# Side-chain swaps in a minibinder against a bacterial DUF5615 domain-containing protein

An arginine in a loop marks the binding site on this bacterial DUF5615 domain-containing protein. The site also includes arginine-bearing strands, an alanine-rich helix and the C-terminal tail.

Target sequence: MKLLVDMNLSPRWVDVLADAGIEAAHWSAVGAFNAQDSEIMAYASASNCVGLTHDLDFGAILAATHGEKPSVVQIRAEDVSPDAIGKQIVIALRQMASELEEGALLTVDPNRTRLRLLPLQLRG

Starting 93-residue minibinder: SNMLEDMREYIKNPENLRDMAYNISYEMAAQDEDEDEDEAEERLEKEFKNASKAEMAKLFKKAFDKYMKRKAKEKKVHLMREIYDVVVKALLQ

In silico complex, binder last:
């Protein structure tokens, strides 16, 4: 499992994930800093990466694409720094690794984790 | 790549259109810090399940208008507006 950290999250996430044994790249090292969300998601899909984002629009875009990829982990919290939520994210990634490899939207906030399998469905 | 064209083809099926309109509405509503995510899901499932196209258009526009108010100061709503236009056009046909 390889993560793609979007522009809205700290590049420190790459180091924090690496320390936990999780390969990651920050979008700033991949493409244009002003890339549209669709470009970032297309790259994640083509490269078989799991998107890590604070941008909750990725869920709506996944609903619109009706695709099985990319898997996305959305952080729904006021403090999205690795110091604040890094342990919870690492735990969630490890627990849901199989689902994220196959196609899932994982929403993580301080109190809960919500998993939706891709493609998103009315009764899913 | 050509996501909007894929959407247009997919939503020619009325049940796919209902499913997409629901899921997009849910994902927009889930961003609302004032609404419980589980309550939004339950409400929207009930509202969309047997809604006519006209009713779904009203529901979808309501969710989008609220989303736009939250995003008023952000530059990245362009794709979401394109998605909105595709879904609304299909719902009003």
């Amino acid at each position: 499992m390889k993560l793609l950290v979007d522009m809205n999250l700290s590049p420190r996430w790459v180091d924090v994930l690496a320390d936990a044994g999780i390969e990651a790249a920050h979008w700033s090292a991949v493409g244009a800093f002003n890339a549209q969300d669709s470009e970032i998601m297309a790259y994640a899909s083509a490269s078989n990466c799991v998107g890590l984002t604070h941008d909750l629009d990725f869920g709506a875009i996944l609903a619109a694409t009706h695709g099985e990829k990319p898997s996305v982990v959305q952080i729904r919290a006021e403090d999205v720094s690795p110091d604040a939520i890094g342990k919870q994210i690492v735990i969630a990634l490890r627990q849901m690794a199989s689902e994220l490899e196959e196609g899932a939207l994982l929403t993580v906030d301080p109190n809960r984790t919500r998993l939706r399998l891709l493609p998103l469905q009315l009764r899913g | 790549s050509n996501m909007l064209e894929d959407m247009r083809e997919y939503i020619k099926n009325p049940e796919n259109l209902r499913d997409m309109a629901y899921n997009i509405s849910y994902e927009m509503a889930a961003q609302d810090e004032d609404e419980d995510e589980d309550e939004a899901e339950e409400r929207l499932e009930k509202e969309f399940k047997n809604a006519s196209k006209a009713e779904m258009a009203k529901l979808f526009k309501k969710a989008f208008d609220k989303y736009m108010k939250r995003k008023a100061k952000e530059k990245k709503v362009h794709l979401m507006r394109e998605i909105y236009d595709v879904v609304v056009k299909a719902l009003l046909q």

All structures and binding effects are computed by a model rather than measured. Each candidate applies one or more swaps to the binder, starting from the best design so far.

## 1. p.Met7Ile

The swap p.Met7Ile is predicted to be unfavorable for binding. Binder Met7, in helix 1, rests against target Ala64. The candidate cannot be placed reliably on the target, so a poorer fit of branched isoleucine is only an inference.

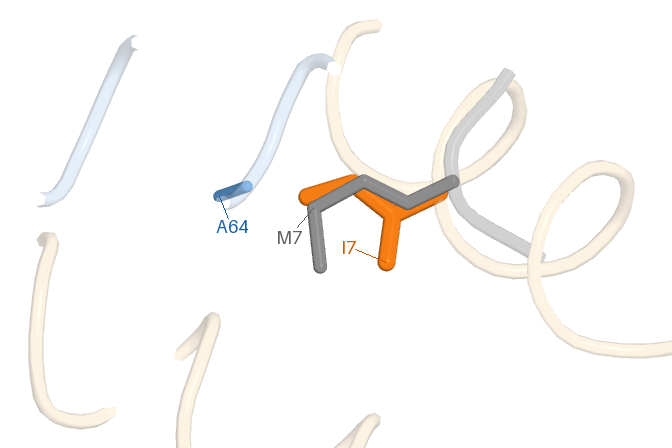
The p.Met7Ile swap near target Ala64, with the old side chain gray, the new one orange and the target blue. In every panel, a dashed line is a polar contact in that particular model; only those that persist from model to model count as bonds in the text.

## 2. p.Asp19Asn + p.Tyr22Phe

Adding p.Asp19Asn + p.Tyr22Phe is expected to leave binding about the same. In binder helix 2, Asn19 keeps the hydrogen bond to the target's Leu122 backbone and adds one to its Leu120 backbone. Phe22 meets target Leu122 as tyrosine does, suggesting that the hydroxyl is dispensable. The pair is not carried forward.

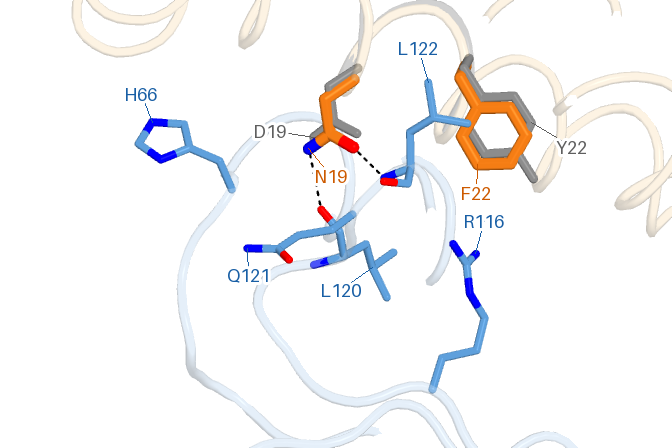
The swaps p.Asp19Asn + p.Tyr22Phe near target Leu120, Gln121 and Leu122.

## 3. p.Met3Ser + p.Glu35Asp

The predicted effect of p.Met3Ser + p.Glu35Asp is weaker binding. Beforehand, binder Met3 in helix 1 lies against target Thr65, while binder loop residue Glu35 grazes target Arg76. Serine may offer too little nonpolar surface, but the modelled complex is too uncertain to tell.

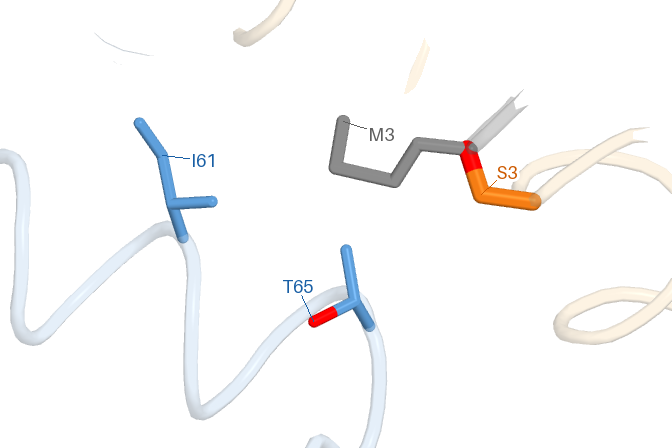
The p.Met3Ser swap near target Ile61 and Thr65.

## 4. p.Met7Tyr + p.Glu27His

Carrying p.Met7Tyr + p.Glu27His, the binder is predicted to bind worse than the best design so far. Binder Glu27, in helix 2, covers target Gly59 and Ala60 and forms a salt bridge with target Arg116. Histidine lacks that negative charge, and tyrosine may crowd target Ala64, but no dependable arrangement emerges to check either idea.

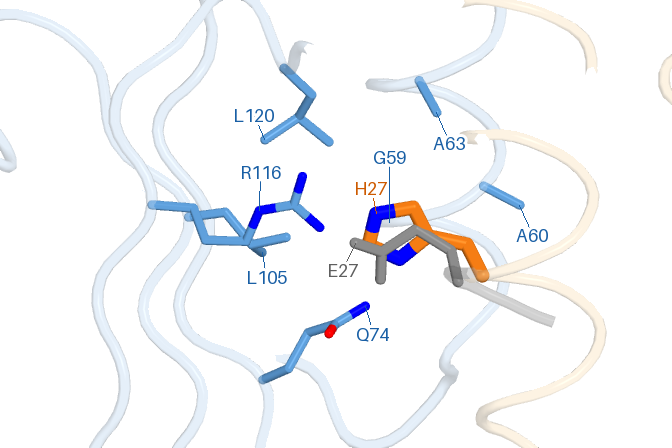
The p.Glu27His swap near target Gly59, Ala60 and Arg116.

## 5. p.Ala30Ile

Following p.Ala30Ile, predicted binding is greatly enhanced. This helix 2 position keeps its backbone hydrogen bond to target Arg76. Elsewhere, binder Glu27 gains a hydrogen bond to target Gln74, the binder's Glu35 backbone bonds to target Arg76, and binder Glu41 pairs with target Arg123. The larger side chain may help indirectly by settling its neighbors. This becomes the best design so far.

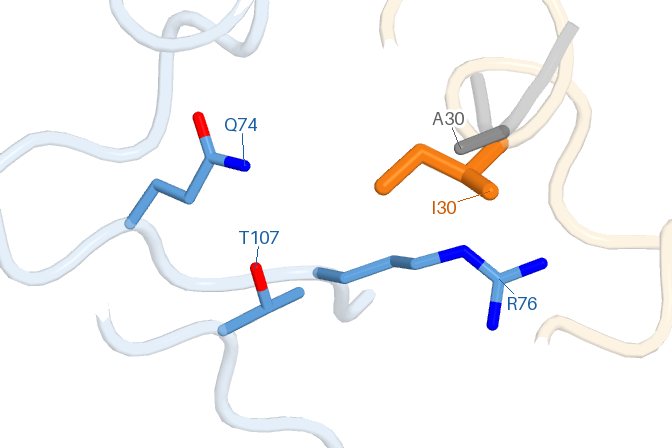
The p.Ala30Ile swap near target Gln74, Arg76 and Thr107.

## 6. p.Asn23Gln + p.Glu33Arg

Versus the best design so far, p.Asn23Gln + p.Glu33Arg is modelled to bind worse. Binder Asn23, in helix 2, hydrogen-bonds to the target's Arg116 and Leu120 backbone, whereas the longer glutamine bonds to its Gln121 backbone. In the binder loop, Arg33 removes a like-charge pairing with target Glu78. The displaced hydrogen bonds may outweigh that relief.

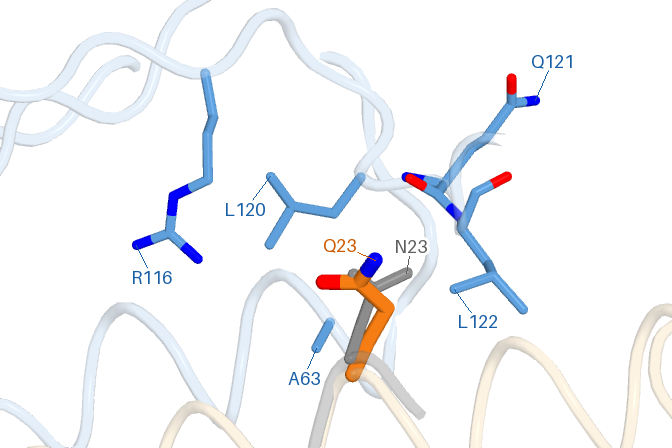
The p.Asn23Gln swap near target Arg116, Leu120 and Gln121.

## 7. p.Glu37Trp + p.Tyr67His

The pair p.Glu37Trp + p.Tyr67His is predicted to be strongly unfavorable for binding. In binder helix 3, Trp37 trades a salt bridge with target Arg112 for broad contact, including target Thr107 and Arg114. In helix 4, His67 keeps tyrosine's hydrogen bond to target Asp57 but not its packing. Binder Gln31 and Glu35 also lose hydrogen bonds. Either swap could be responsible.

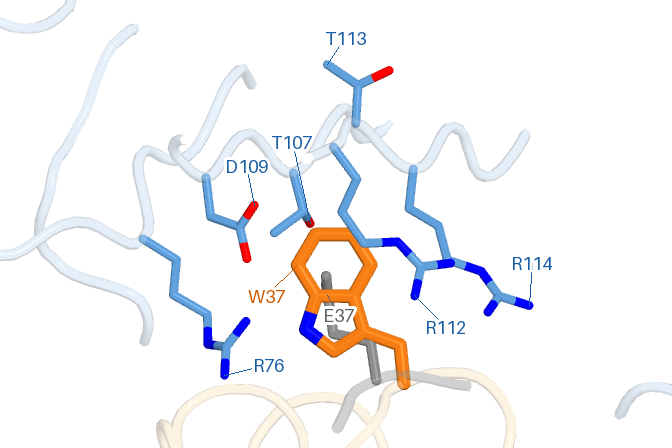
The p.Glu37Trp swap near target Arg76, Thr107, Arg112 and Arg114.

## 8. p.Arg18Lys + p.Glu37Leu

Adding p.Arg18Lys + p.Glu37Leu is expected to make binding much tighter. Binder Lys18, in helix 2, preserves contact with target Leu122. Leu37 gives up glutamate's salt bridge but escapes the like charge of target Asp109, nestling against target Arg76, Thr107 and Arg112. Leucine is the likelier contributor, although it is not tested alone. Both swaps are carried forward.

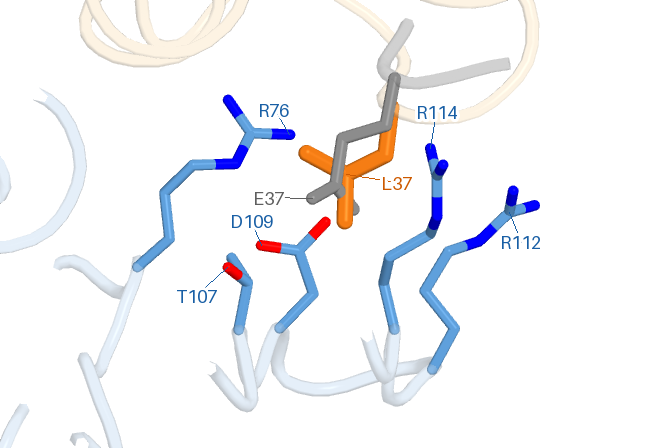
The p.Glu37Leu swap near target Arg76, Thr107, Asp109 and Arg112.

## 9. p.Asp19Val + p.Glu27Leu

The computed effect of p.Asp19Val + p.Glu27Leu is much weaker binding. Binder Leu27 still covers target Gly59 and Ala60, but cannot make glutamate's polar links to target Gln74 and Arg116. Val19 touches target Gln121 and loses the hydrogen bond to the target's Leu122 backbone. Nonpolar contact appears a poor replacement for these bonds.

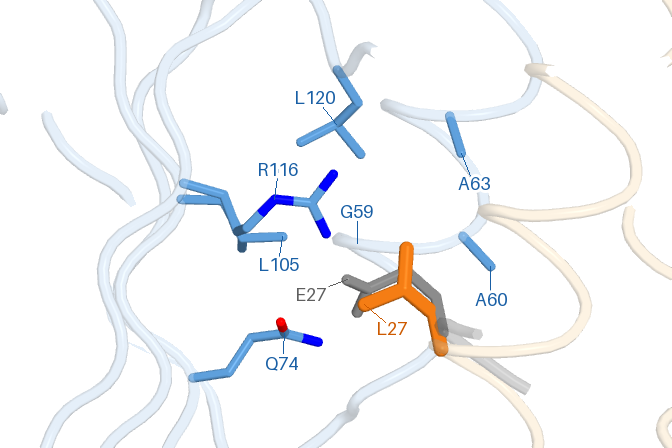
The p.Glu27Leu swap near target Gly59, Ala60, Gln74 and Arg116.

## 10. p.Tyr10Ile + p.Leu37Lys

Carrying p.Tyr10Ile + p.Leu37Lys, the binder is predicted to bind far worse than the best design so far. In helix 1, Ile10 touches target His66 without tyrosine's hydrogen bond. Lys37 pairs with target Asp109 but brings positive charge beside target Arg76, which loses its bonds to the binder's Asp32 and Glu35 backbones. Repulsion plausibly contributes.

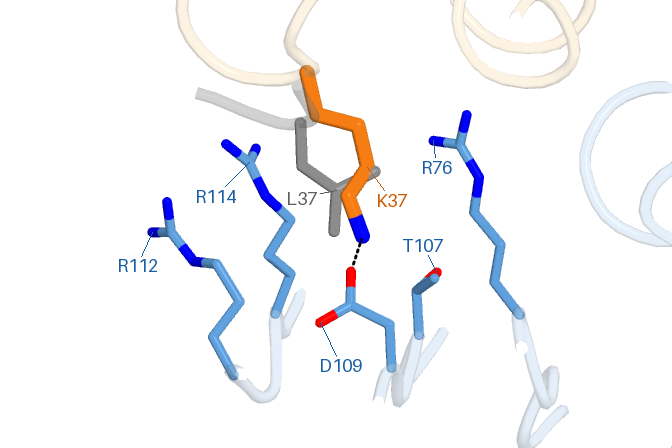
The p.Leu37Lys swap near target Arg76 and Asp109.

## 11. p.Asp36Ala

Following p.Asp36Ala, modelled binding is reduced. Binder loop residue Asp36 forms a salt bridge with target Arg112, whereas alanine makes no lasting contact. Binder Asp38 now leans on that arginine, apparently without making up for the missing charge.

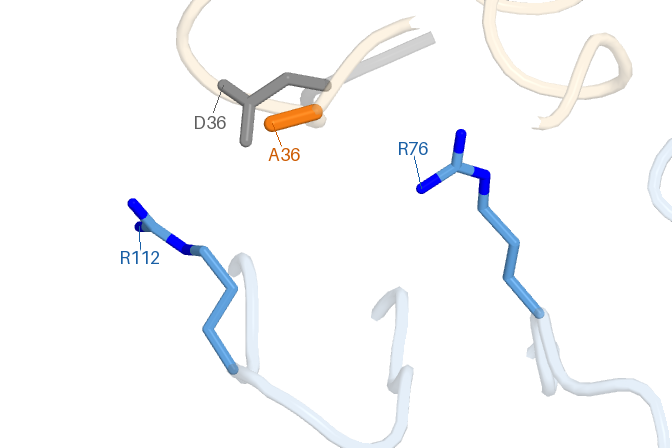
The p.Asp36Ala swap near target Arg76 and Arg112.

## 12. p.Ile24Met + p.Tyr26Phe + p.Asp32Tyr

Versus the best design so far, p.Ile24Met + p.Tyr26Phe + p.Asp32Tyr is predicted to bind much worse. In binder helix 2, Met24 retains contact with target Ala63 and Ala64, while Phe26 loses the hydrogen bond to target Arg114. In the loop, Tyr32 loses the backbone bond to target Arg76. These polar losses are plausible causes, but their effects cannot be separated.

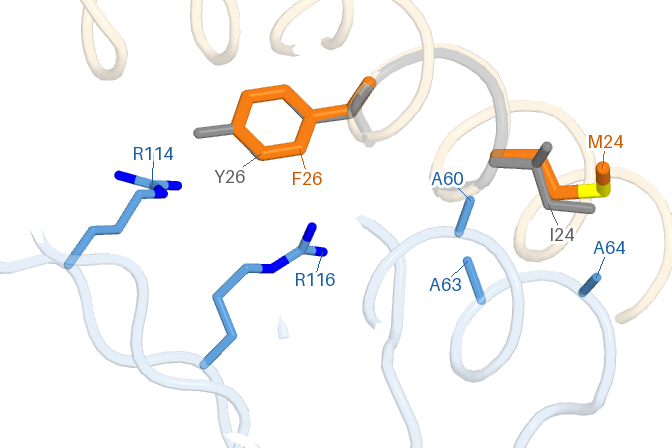
The swaps p.Ile24Met + p.Tyr26Phe near target Ala63, Ala64, Arg114 and Arg116.

## 13. p.Glu27Leu + p.Asp32Ala

The pair p.Glu27Leu + p.Asp32Ala is computed to be highly unfavorable for binding. Binder Leu27 again forfeits the links to target Gln74 and Arg116. Ala32 loses the backbone bond to target Arg76, as tyrosine does there, hinting that aspartate helps shape the binder loop.

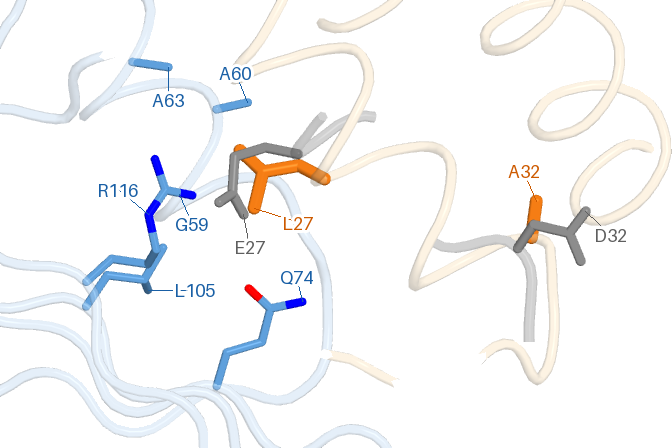
The swaps p.Glu27Leu + p.Asp32Ala with target Gly59, Gln74 and Arg116.

## 14. p.Met20Leu + p.Gln31Ala + p.Lys71Arg

Adding p.Met20Leu + p.Gln31Ala + p.Lys71Arg is expected to make binding far weaker. Binder Leu20 still meets target Ala64, and Arg71 keeps the salt bridge to target Asp57. The clearest loss is in helix 2, where Ala31 lacks glutamine's hydrogen bonds to the target's Asp57 and Leu56 backbone, making it the leading suspect.

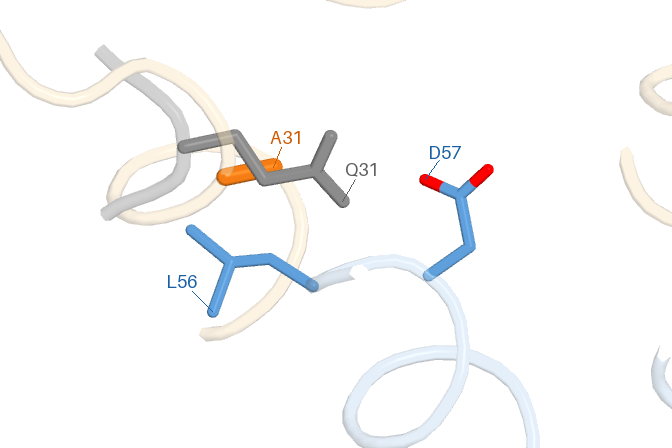
The p.Gln31Ala swap near target Leu56 and Asp57.

## 15. p.Met80Val

The predicted effect of p.Met80Val is much weaker binding. Binder Met80, in helix 5, reaches target Ala60, while valine instead sits against target Asp57. The shorter, branched side chain probably leaves a nonpolar patch poorly covered.

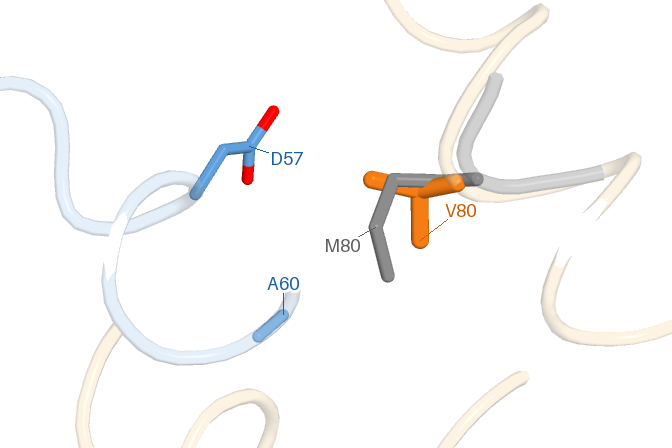
The p.Met80Val swap near target Asp57 and Ala60.

## 16. p.Glu33Asp

Carrying p.Glu33Asp, the binder is expected to bind much like the best design so far. Either acid leaves this loop position near the negative charge of target Glu78, which may explain the similarity. Binder Lys71 gains a salt bridge to target Asp55 without evident benefit. The swap is not retained.

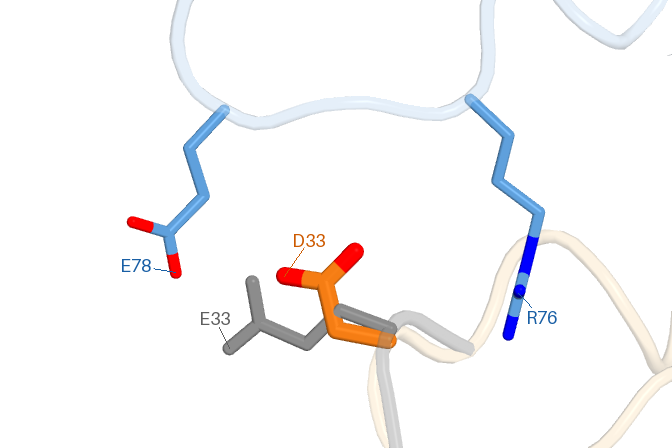
The p.Glu33Asp swap near target Arg76 and Glu78.

## 17. p.Asp19Asn + p.Glu45Ala + p.Leu79Glu

Following p.Asp19Asn + p.Glu45Ala + p.Leu79Glu, predicted binding is enhanced. In binder helix 5, Glu79 leaves target Ile61 and hydrogen-bonds to target Ser38 and the backbones of target Asp37 and Ser38, despite the nearby like charge. Asn19 adds a bond to the target's Leu120 backbone, while binder position 45 remains peripheral. Since Asn19 brings no clear gain in candidate 2, Glu79 is a plausible but unproven driver. All three swaps are kept.

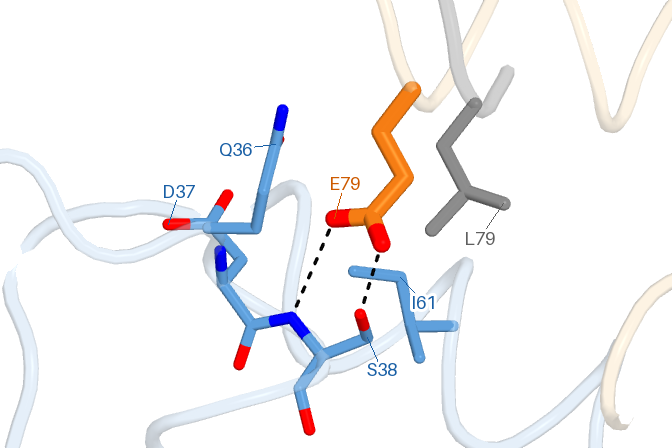
The p.Leu79Glu swap near target Gln36, Asp37, Ser38 and Ile61.

## 18. p.Glu33Pro + p.Leu37Pro + p.Glu79Leu

Versus the best design so far, p.Glu33Pro + p.Leu37Pro + p.Glu79Leu is modelled to bind far worse. Binder Leu79 returns to target Ile61, abandoning glutamate's hydrogen bonds. Pro37 loses contact with target Thr107 and Arg112 and may distort binder helix 3, while Pro33 only brushes target Arg76. Any of the three could contribute.

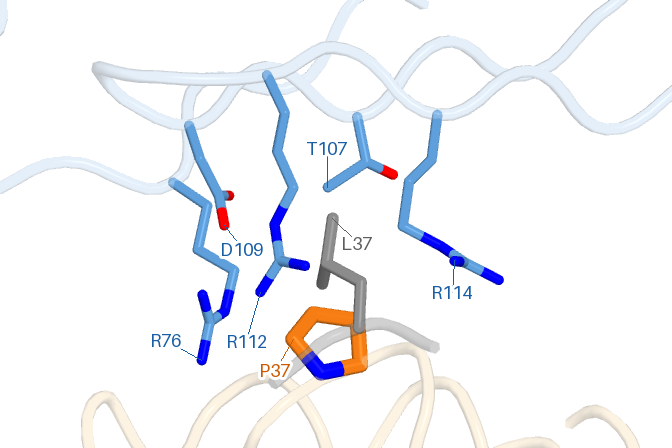
The p.Leu37Pro swap near target Arg76, Thr107, Arg112 and Arg114.

## Final design and target preferences

The best design overall is candidate 17, which carries p.Arg18Lys + p.Asp19Asn + p.Ala30Ile + p.Glu37Leu + p.Glu45Ala + p.Leu79Glu. It is predicted to bind far better than the start, with a confidently modelled interface.

Final sequence: SNMLEDMREYIKNPENLKNMAYNISYEMAIQDEDEDLDEAEERLAKEFKNASKAEMAKLFKKAFDKYMKRKAKEKKVHEMREIYDVVVKALLQ

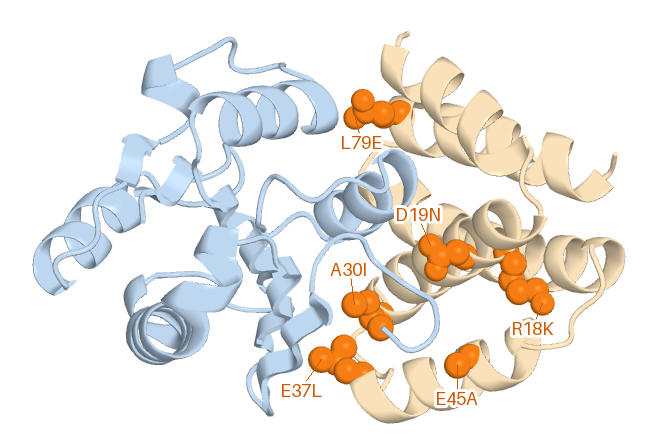
The final complex, with the target pale blue, the binder pale orange and side chains that differ from the start as orange spheres.

The predictions favor a binder whose helix 2 offers polar partners: Asn23 and Glu27 for target Arg116, Tyr26 for target Arg114, and Gln31 for target Leu56 and Asp57. They also favor a loop that presents its backbone to target Arg76, a medium-sized nonpolar residue at binder position 37, and a hydrogen-bond acceptor at binder position 79. These preferences are inferred mainly from combined swaps.

Single swaps give firmer support to binder isoleucine at 30, an acid at 36, and methionines at 7 and 80 against the target's alanine-rich helix. The predictions argue against replacing those methionines with shorter, branched residues or stripping the polar groups from helix 2. Tryptophan, lysine and proline at binder position 37 also look best avoided, although each is tried only alongside other swaps.